Mutations in a minibinder against a Clostridiaceae eL8/eL30/eS12/Gadd45 domain protein

The binder covered a mostly helical surface where nonpolar side chains lay among arginines and aspartates. This surface belonged to the ribosomal protein eL8/eL30/eS12/Gadd45 domain-containing protein of a Clostridiaceae bacterium. All structures and binding effects described here were computed, not measured.

Target sequence: MTRQRQINRKVSSPEKAEPEAVWRMLGLAARAGRVLIGVEGVAKAVRRHKAQLVILAADAAADTAQKAKRLCQQAGVPIRQFGTKNEIGHWTGHTARAIAAVLDDGFGRRLTTLIDQIIEPAGKDRQMNNDVNTTLGG

Starting binder, 93 residues: SPGPPITDKEIEELKNKPEVREVIADYGQLVIEGKASSRFFAEEFKKWLKEKGYTEPTPEKFIEFIFDLAKKYGFSKDDVLLLVEFFAVDLNQ

Here is the predicted structure of the unmutated complex.
């Protein structure tokens, strides 16, 4: 089996992502020790290119949110604003937290996709085959 | 955690579902080939192989590894099903 001969996988992806799917995946990553929380630790992980995704609470303080967004943009780390501080804390096994970093590329990509399916379904539906438009921001 | 840790009975039920076994095995092959998106499973599989005294990684050993990992980290049955979904999506990428 030197290469994958065929992929006959039946992917039972939901037509739309549910917020619970995001939280359960984040919790799984956290139990696996692949989630870091807290502003200082997350900033360090982003600068050191350990963070594969940063999740920022929608109710984070404005200065925290601005600093996190700028840092992630400069480091090329995906950042998404999703959920509340209470939800992030709850699903990672802590009290309320404004910010979390996902330290694994597989978990990070999956969480990004799930979040985007929740946040962008209308935009995605209107412009499904116009990926060129998504690259014009640069 | 949304549920209690997976039980041995639940593990046997999932192992008997060809769809579950095949997805885990196929992802295990990606891990062995260095093509999987998650470094976590590649790193943990290497550690597990060493702990078990295995010298040859195989998809069948990866199946054993995933259920051992689920017990180690206290994953529920629903967590394991979510992980299988994660593997299936990555295989489609």

In the starting model, binder residues 37 to 41, running from a loop into helix 3, met the target segment from Asp104 to Phe107. The binder's helix 4 and the following loop rested against target Leu28, Arg31 and Ala32, while its helix 5 reached from target Arg24 to Arg110. Each candidate was made from the running best, initially this design, and mutations were carried forward only when predicted binding improved.

Versus the running best, Glu33Val/Phe40Trp/Leu82Arg/Leu83Arg was predicted to bind far worse. Binder Phe40 had rested on target Ala32 and Arg34, and the helix 5 leucines had covered target Arg24, Met25 and Leu28; binder Glu33 had no stable partner. The candidate could not be placed reliably. Arginines plausibly suited this nonpolar, positively bordered patch poorly, but no single mutation could be blamed.

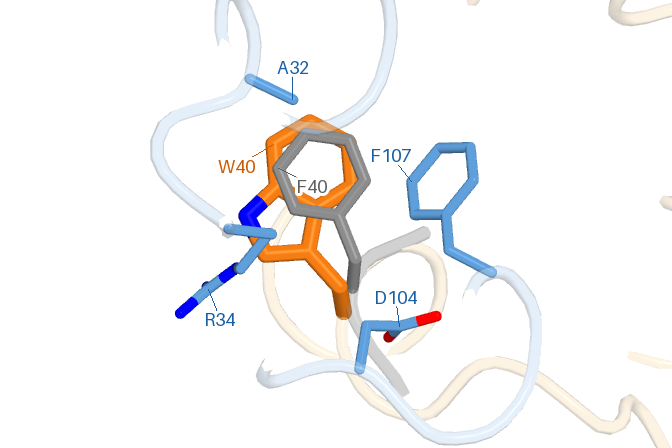
Phe40Trp laid onto the earlier pose, with the old side chain gray, the new one orange and target Ala32, Arg34, Asp104 and Phe107 blue. In every panel, a dashed line is a polar contact in that particular model; the text counts only contacts that most of the models share.

Introduced into the running best, Phe75Arg produced a large loss in predicted binding. This loop phenylalanine had lain against target Leu28 and Arg31, and its replacement left no trustworthy model of the complex. The mutation probably removed nonpolar packing while bringing like charges together.

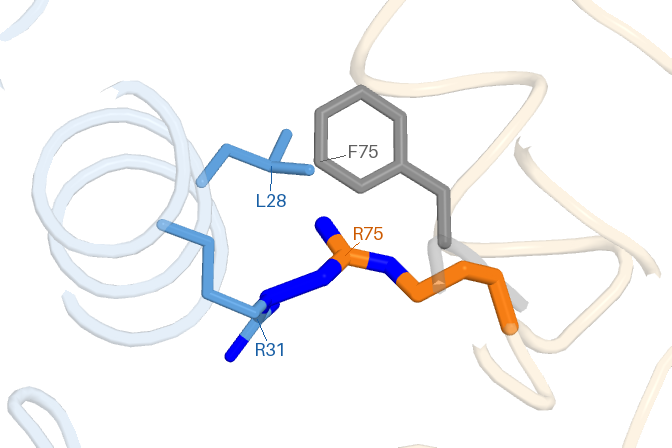
Phe75Arg with target Leu28 and Arg31.

For Phe40Ala, predicted binding was weakened relative to the running best. Alanine at this helix 3 site kept the backbone hydrogen bond to target Asp104 and the contact with Arg34 but no longer reached Ala32, suggesting that the ring filled useful space.

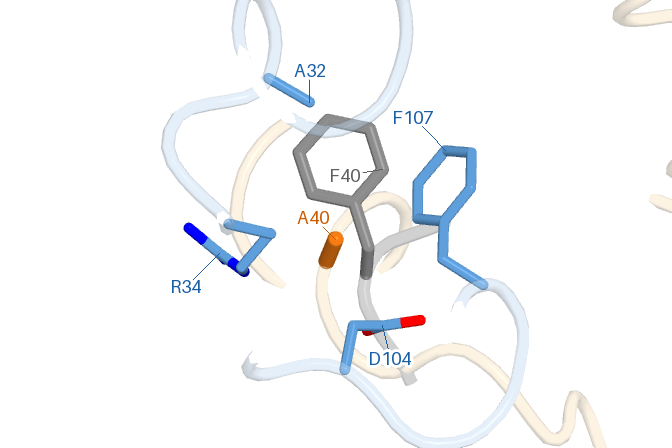
Phe40Ala with target Ala32, Arg34, Asp104 and Phe107.

Versus the running best, Phe40Tyr was predicted to bind worse. Tyrosine preserved the ring's packing and added a hydrogen bond to the backbone of target Ala32. However, the binder moved, its Arg39 losing a backbone hydrogen bond to target Asp104 and its Glu85 a salt bridge to target Arg110. Accommodating the hydroxyl apparently cost more than it returned.

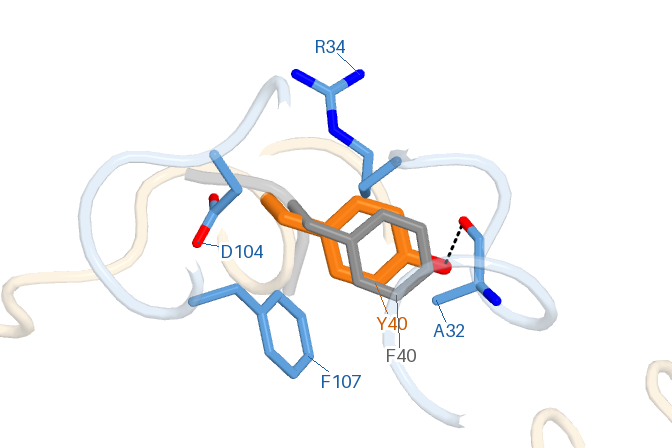
Phe40Tyr, with the old binder laid onto the new pose, beside target Ala32, Arg34, Asp104 and Phe107.

Introduced into the running best, Leu82Met produced a large loss in predicted binding. Methionine lay against target Arg24 and Met25 as leucine had, but the binder changed position. Leucine's shape may have seated helix 5 better, although the contacts alone did not explain the loss.

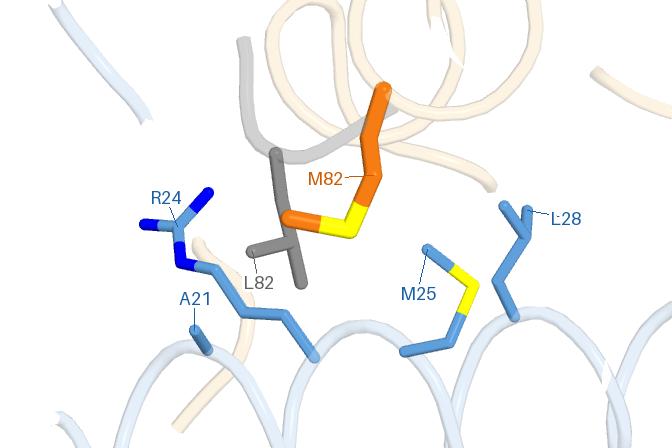
Leu82Met with target Ala21, Arg24, Met25 and Leu28.

For Leu91Glu, predicted binding was improved relative to the running best, and the mutation was carried forward. This helix 5 leucine had only grazed target Ile7, and glutamate made no persistent contact. Elsewhere, binder Arg39 and Glu85 gained packing against target Asp105 and Ser13, respectively, while binder Asp78 lost a backbone hydrogen bond to target Arg24. An acid may have suited the basic target sequence nearby.

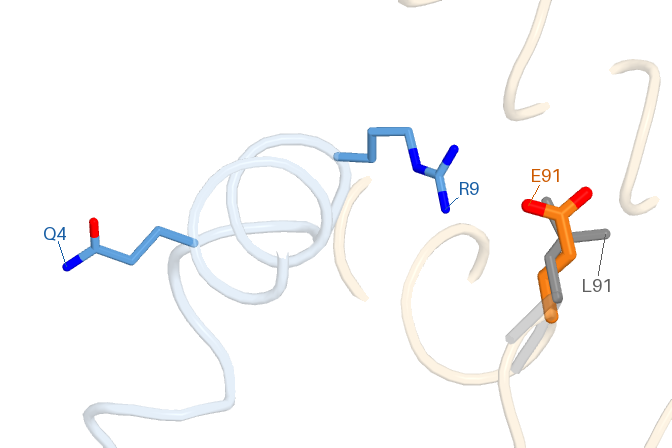
Leu91Glu with target Gln4 and Arg9.

Versus the running best, Lys17Asp was predicted to bind far worse. Neither residue at this loop site engaged the target consistently. The binder moved, its Glu19 gaining a hydrogen bond to the backbone of target Asn8 and its Phe40 losing packing against target Asp104. No direct contact accounted for the cost of this charge reversal.

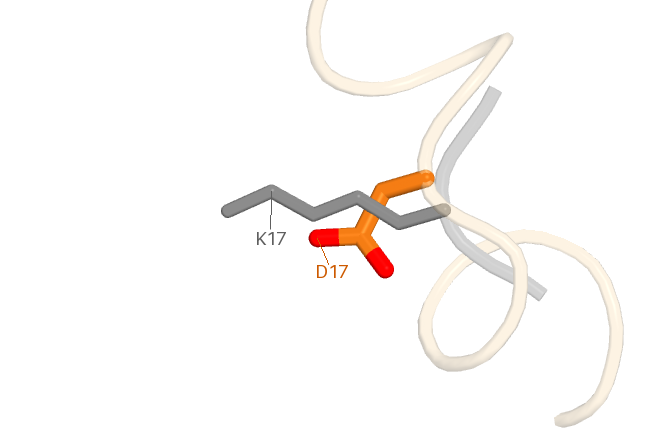
Lys17Asp, with no target residue near enough to be drawn.

Introduced into the running best, which now carried Glu91, Phe40Tyr produced a large loss in predicted binding. The ring still met target Ala32 and Arg34 but ceased to pack against Asp104. The repositioned binder gained polar contacts with target Arg24 and Arg109, while its Pro2, Arg39 and Tyr73 each lost a packing contact. The hydroxyl again appeared to disturb the fit.

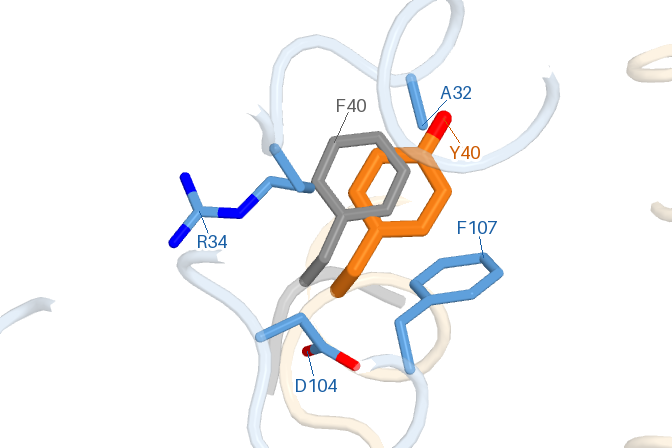
Phe40Tyr with target Ala32, Arg34, Asp104 and Phe107.

For Arg39Lys, predicted binding was weakened relative to the running best. This helix 3 arginine had held target Asp105 through a salt bridge, packing and a backbone hydrogen bond. In the altered pose, lysine retained only a backbone hydrogen bond to target Asp104. Positive charge alone seemed insufficient to preserve the contacts in this background.

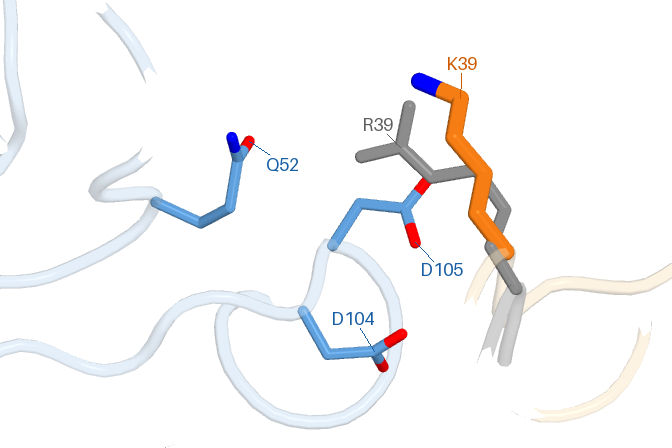
Arg39Lys with target Gln52, Asp104 and Asp105.

Versus the running best, Tyr73Arg was predicted to bind better, and it was retained. Where the helix 4 tyrosine had rested on target Ala32, arginine formed a hydrogen bond to that residue's backbone. The binder resettled, bringing its Phe75 against target Ala32 and taking its Glu85 off target Ser13. A flexible donor probably satisfied the backbone carbonyl while leaving the packing to the neighboring ring.

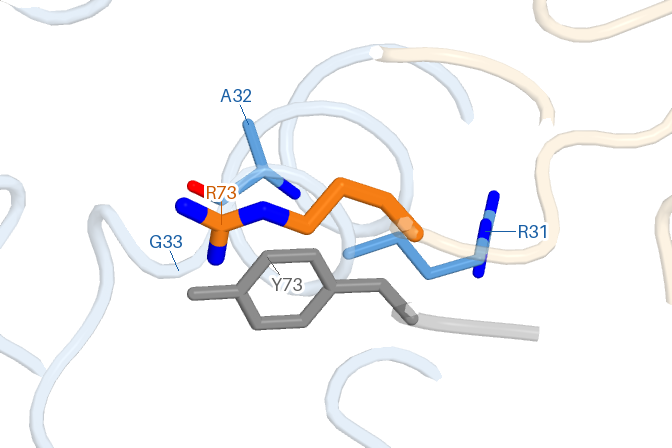
Tyr73Arg with target Arg31, Ala32 and Gly33.

Introduced into the running best, Val89Glu produced no appreciable change in predicted binding and was not kept. Glutamate at this helix 5 site preserved valine's packing against target Arg110 and added a salt bridge to it. The cost of stripping water from both charges may have offset their attraction.

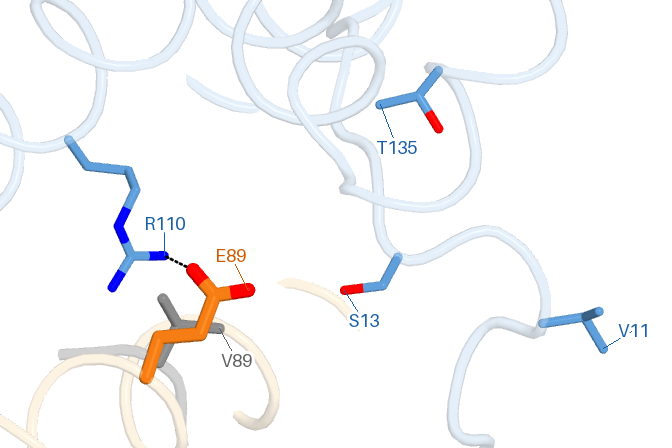
Val89Glu with target Val11, Ser13, Arg110 and Thr135.

For Glu85Asp/Phe86Tyr/Asp90Thr/Glu91Asp, all in helix 5, predicted binding was weakened relative to the running best. Tyrosine kept the ring's contacts with target Met25, Gly106 and Arg110 but lost Phe107. Binder Asp91 lacked the salt bridge that Glu91 had by then formed with target Arg5, and binder Val89 came away from target Arg110. Binder positions 85 and 90 made marginal contacts at most. Any of these losses could have contributed.

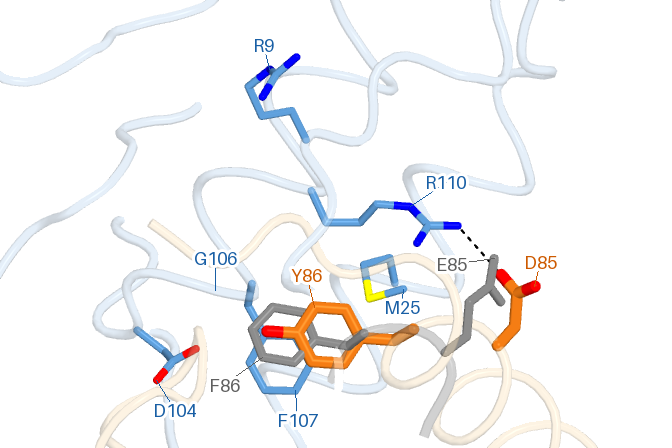
Phe86Tyr and Glu85Asp with target Arg9, Met25, Gly106, Phe107 and Arg110.

Versus the running best, Asp79Glu was predicted to bind worse. The longer helix 5 acid kept the salt bridge to target Arg31 but leaned on that residue instead of Leu28. Binder Gly74 gained a backbone hydrogen bond to target Arg31, while binder Pro2 and Phe75 lost packing against target Arg31 and Ala32, respectively. Aspartate's shorter reach seemed to fit better.

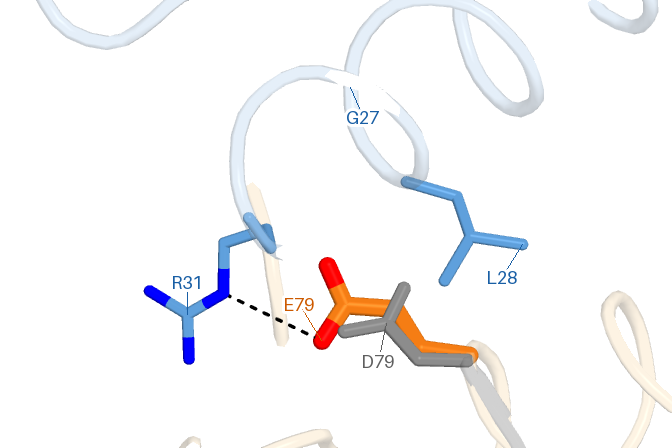
Asp79Glu with target Gly27, Leu28 and Arg31.

Introduced into the running best, Arg73Trp produced a large loss in predicted binding. Tryptophan lay against target Arg31 and Ala32 but gave up the hydrogen bond to the Ala32 backbone. Together with the earlier replacement of tyrosine, this suggested that a bulky aromatic ring fitted poorly here.

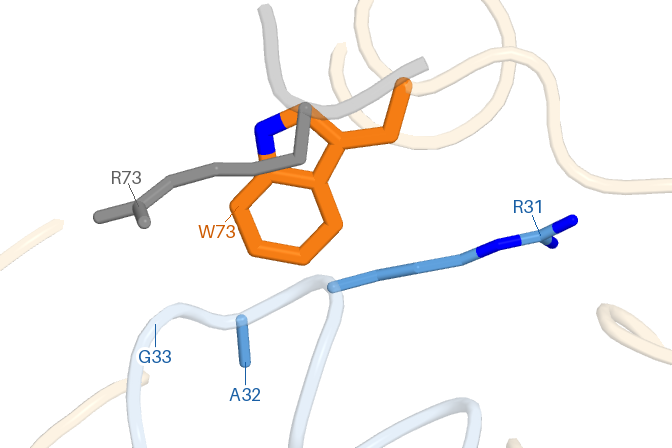
Arg73Trp with target Arg31, Ala32 and Gly33.

For Ala36Gly/Arg39Lys/Lys72Arg/Asp90Ala, predicted binding was improved relative to the running best, and all four mutations were carried forward. Binder Lys39 lost arginine's salt bridge to target Asp105 but kept the packing and backbone hydrogen bond there, adding a backbone bond to Asp104. Binder positions 36 and 72 had no lasting partner before or after, and position 90 gave up a glancing contact with target Gly106. Since Arg39Lys alone had been unfavorable earlier, its surroundings probably mattered, but the source of the gain was not isolated.

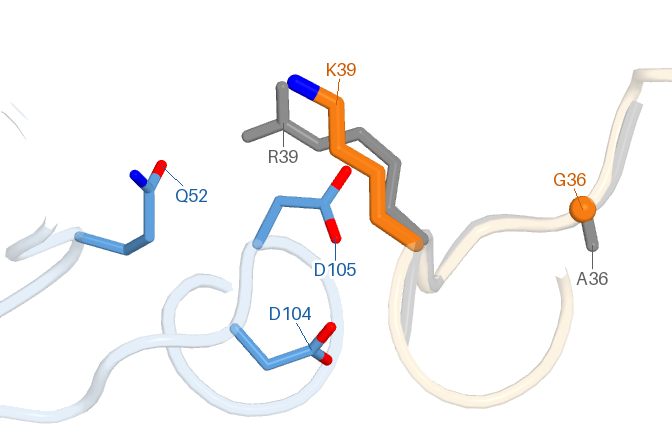
Arg39Lys and Ala36Gly with target Gln52, Asp104 and Asp105.

Versus the running best, Asp26Glu/Ser37Val/Phe40Leu/Leu83Tyr was predicted to bind far worse. Binder position 26 remained unengaged, and Val37 kept the backbone hydrogen bonds to target Gly106 and Arg109. Binder Leu40 traded packing against target Asp104 for Phe107, and binder Tyr83 still met target Leu28. As the binder moved, its Glu85 reached target Val11, but its Lys39 and Phe75 lost packing against target Asp105 and Leu28, respectively. Reshaping two nonpolar contacts at once may have unseated the interface.

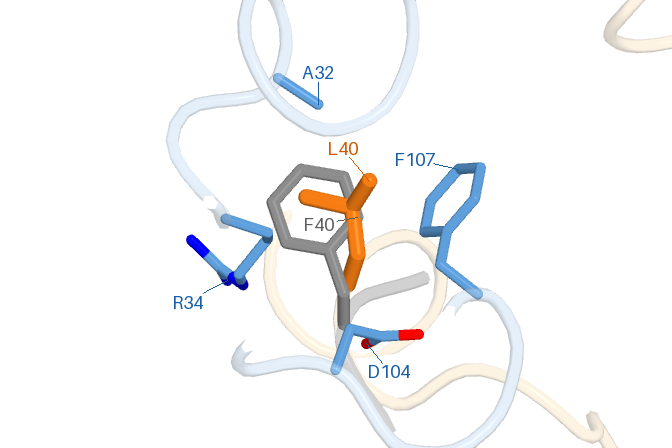
Phe40Leu with target Ala32, Arg34, Asp104 and Phe107.

Introduced into the running best, Ser38Ala produced a large loss in predicted binding. This loop serine had formed a hydrogen bond to target Asp104, whereas alanine merely brushed Asp104, Asp105 and Gly106. Binder Phe40 also lost its packing against target Asp104. The hydroxyl probably anchored the loop to the carboxylate.

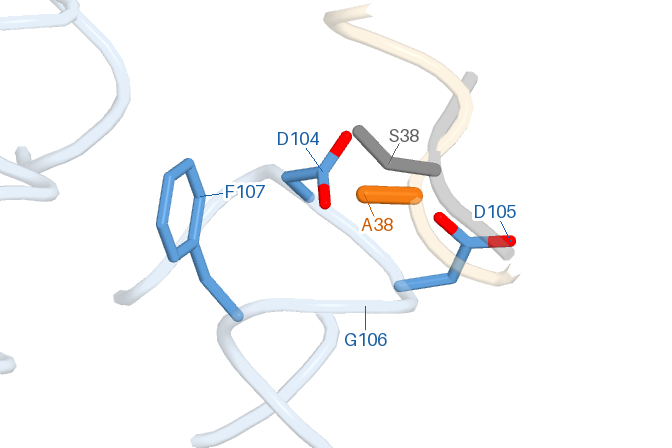
Ser38Ala with target Asp104, Asp105, Gly106 and Phe107.

For Asp26Lys/Arg73Val/Val89His/Asn92Ser, predicted binding was essentially unchanged relative to the running best, and the candidate was not kept. In a shifted pose, binder Val73 lost the hydrogen bond to target Ala32 and only skimmed Arg31, while binder His89 kept the packing against target Arg110 and added a hydrogen bond to it. Binder positions 26 and 92 stayed without regular partners. Opposing effects may have cancelled, or avoiding a large ring at position 73 may have mattered more than the hydrogen bond.

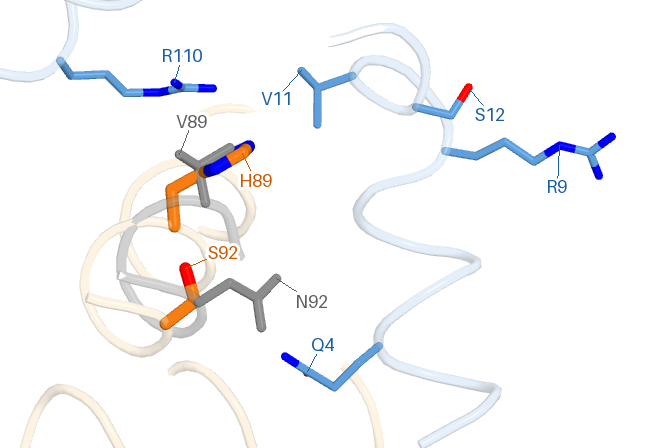
Val89His and Asn92Ser with target Gln4, Arg9, Val11, Ser12 and Arg110.

Versus the running best, Glu22Asn/Phe40Thr/Leu82Val/Phe86Asp was predicted to bind far worse. Binder Thr40 formed a hydrogen bond to target Asp104 but lost packing against it and Ala32, and binder Lys39 lost its backbone bond to the same aspartate. Binder Asp86 gained a salt bridge to target Arg110 but left Gly106 and Phe107. Binder Val82 kept leucine's partners, and position 22 remained unengaged. Although further salt bridges formed to target Arg24 and Arg34, charge pairs apparently could not replace the two rings.

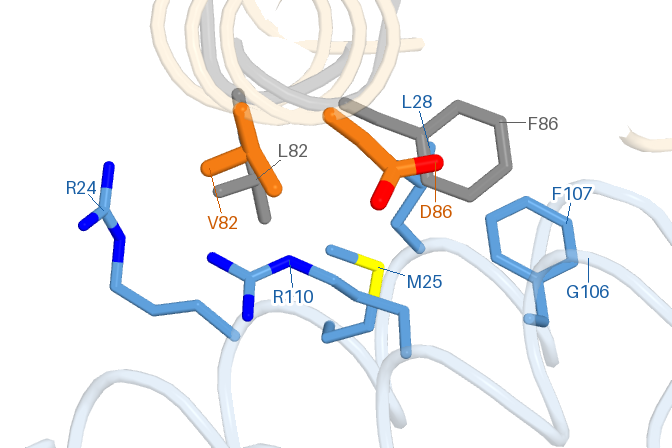
Phe86Asp and Leu82Val with target Arg24, Met25, Leu28, Gly106, Phe107 and Arg110.

The best design overall carried Ala36Gly/Arg39Lys/Lys72Arg/Tyr73Arg/Asp90Ala/Leu91Glu. It was predicted to bind far better than the starting binder, and its interface was modelled with confidence.

Final binder: SPGPPITDKEIEELKNKPEVREVIADYGQLVIEGKGSSKFFAEEFKKWLKEKGYTEPTPEKFIEFIFDLAKRRGFSKDDVLLLVEFFAVAENQ

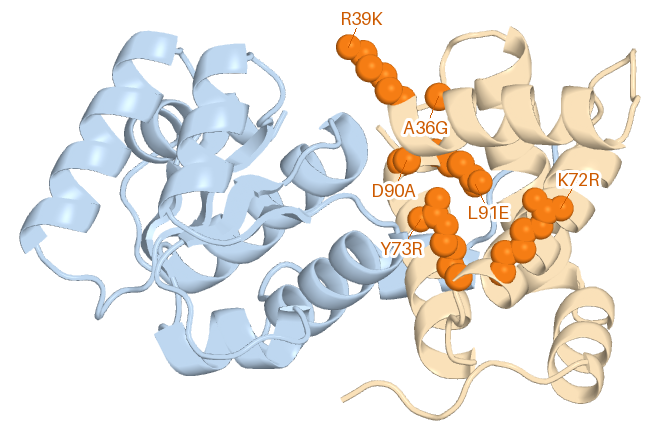
The final complex, with the target pale blue, the binder pale orange and side chains that differ from the start as orange spheres.

The predictions favored a closely fitted nonpolar core. Binder Phe40 lay on target Ala32, Arg34 and Asp104, and binder Phe75 on target Leu28, Arg31 and Ala32. Binder Phe41 and Phe86 met target Phe107, and binder Leu82 and Leu83 covered the patch around target Leu28, although positions 41, 83 and 86 were never tested alone. Around this core, the models favored serine at binder position 38 for target Asp104, backbone hydrogen bonds from binder residues 37, 39 and 40, and a short acid at position 79 for target Arg31. They also preferred arginine to an aromatic residue at binder position 73 and glutamate to leucine at 91, whereas position 89 tolerated polar replacements and lysine at 39 depended on its background.

The predictions argued against placing charges in the core, shrinking or enlarging the ring of binder Phe40, removing the hydroxyl of binder Ser38 and, for unclear reasons, replacing binder Lys17 with aspartate. Even conservative mutations such as Leu82Met and Asp79Glu were disfavored, and added polar contacts generally did not make up for disturbed packing.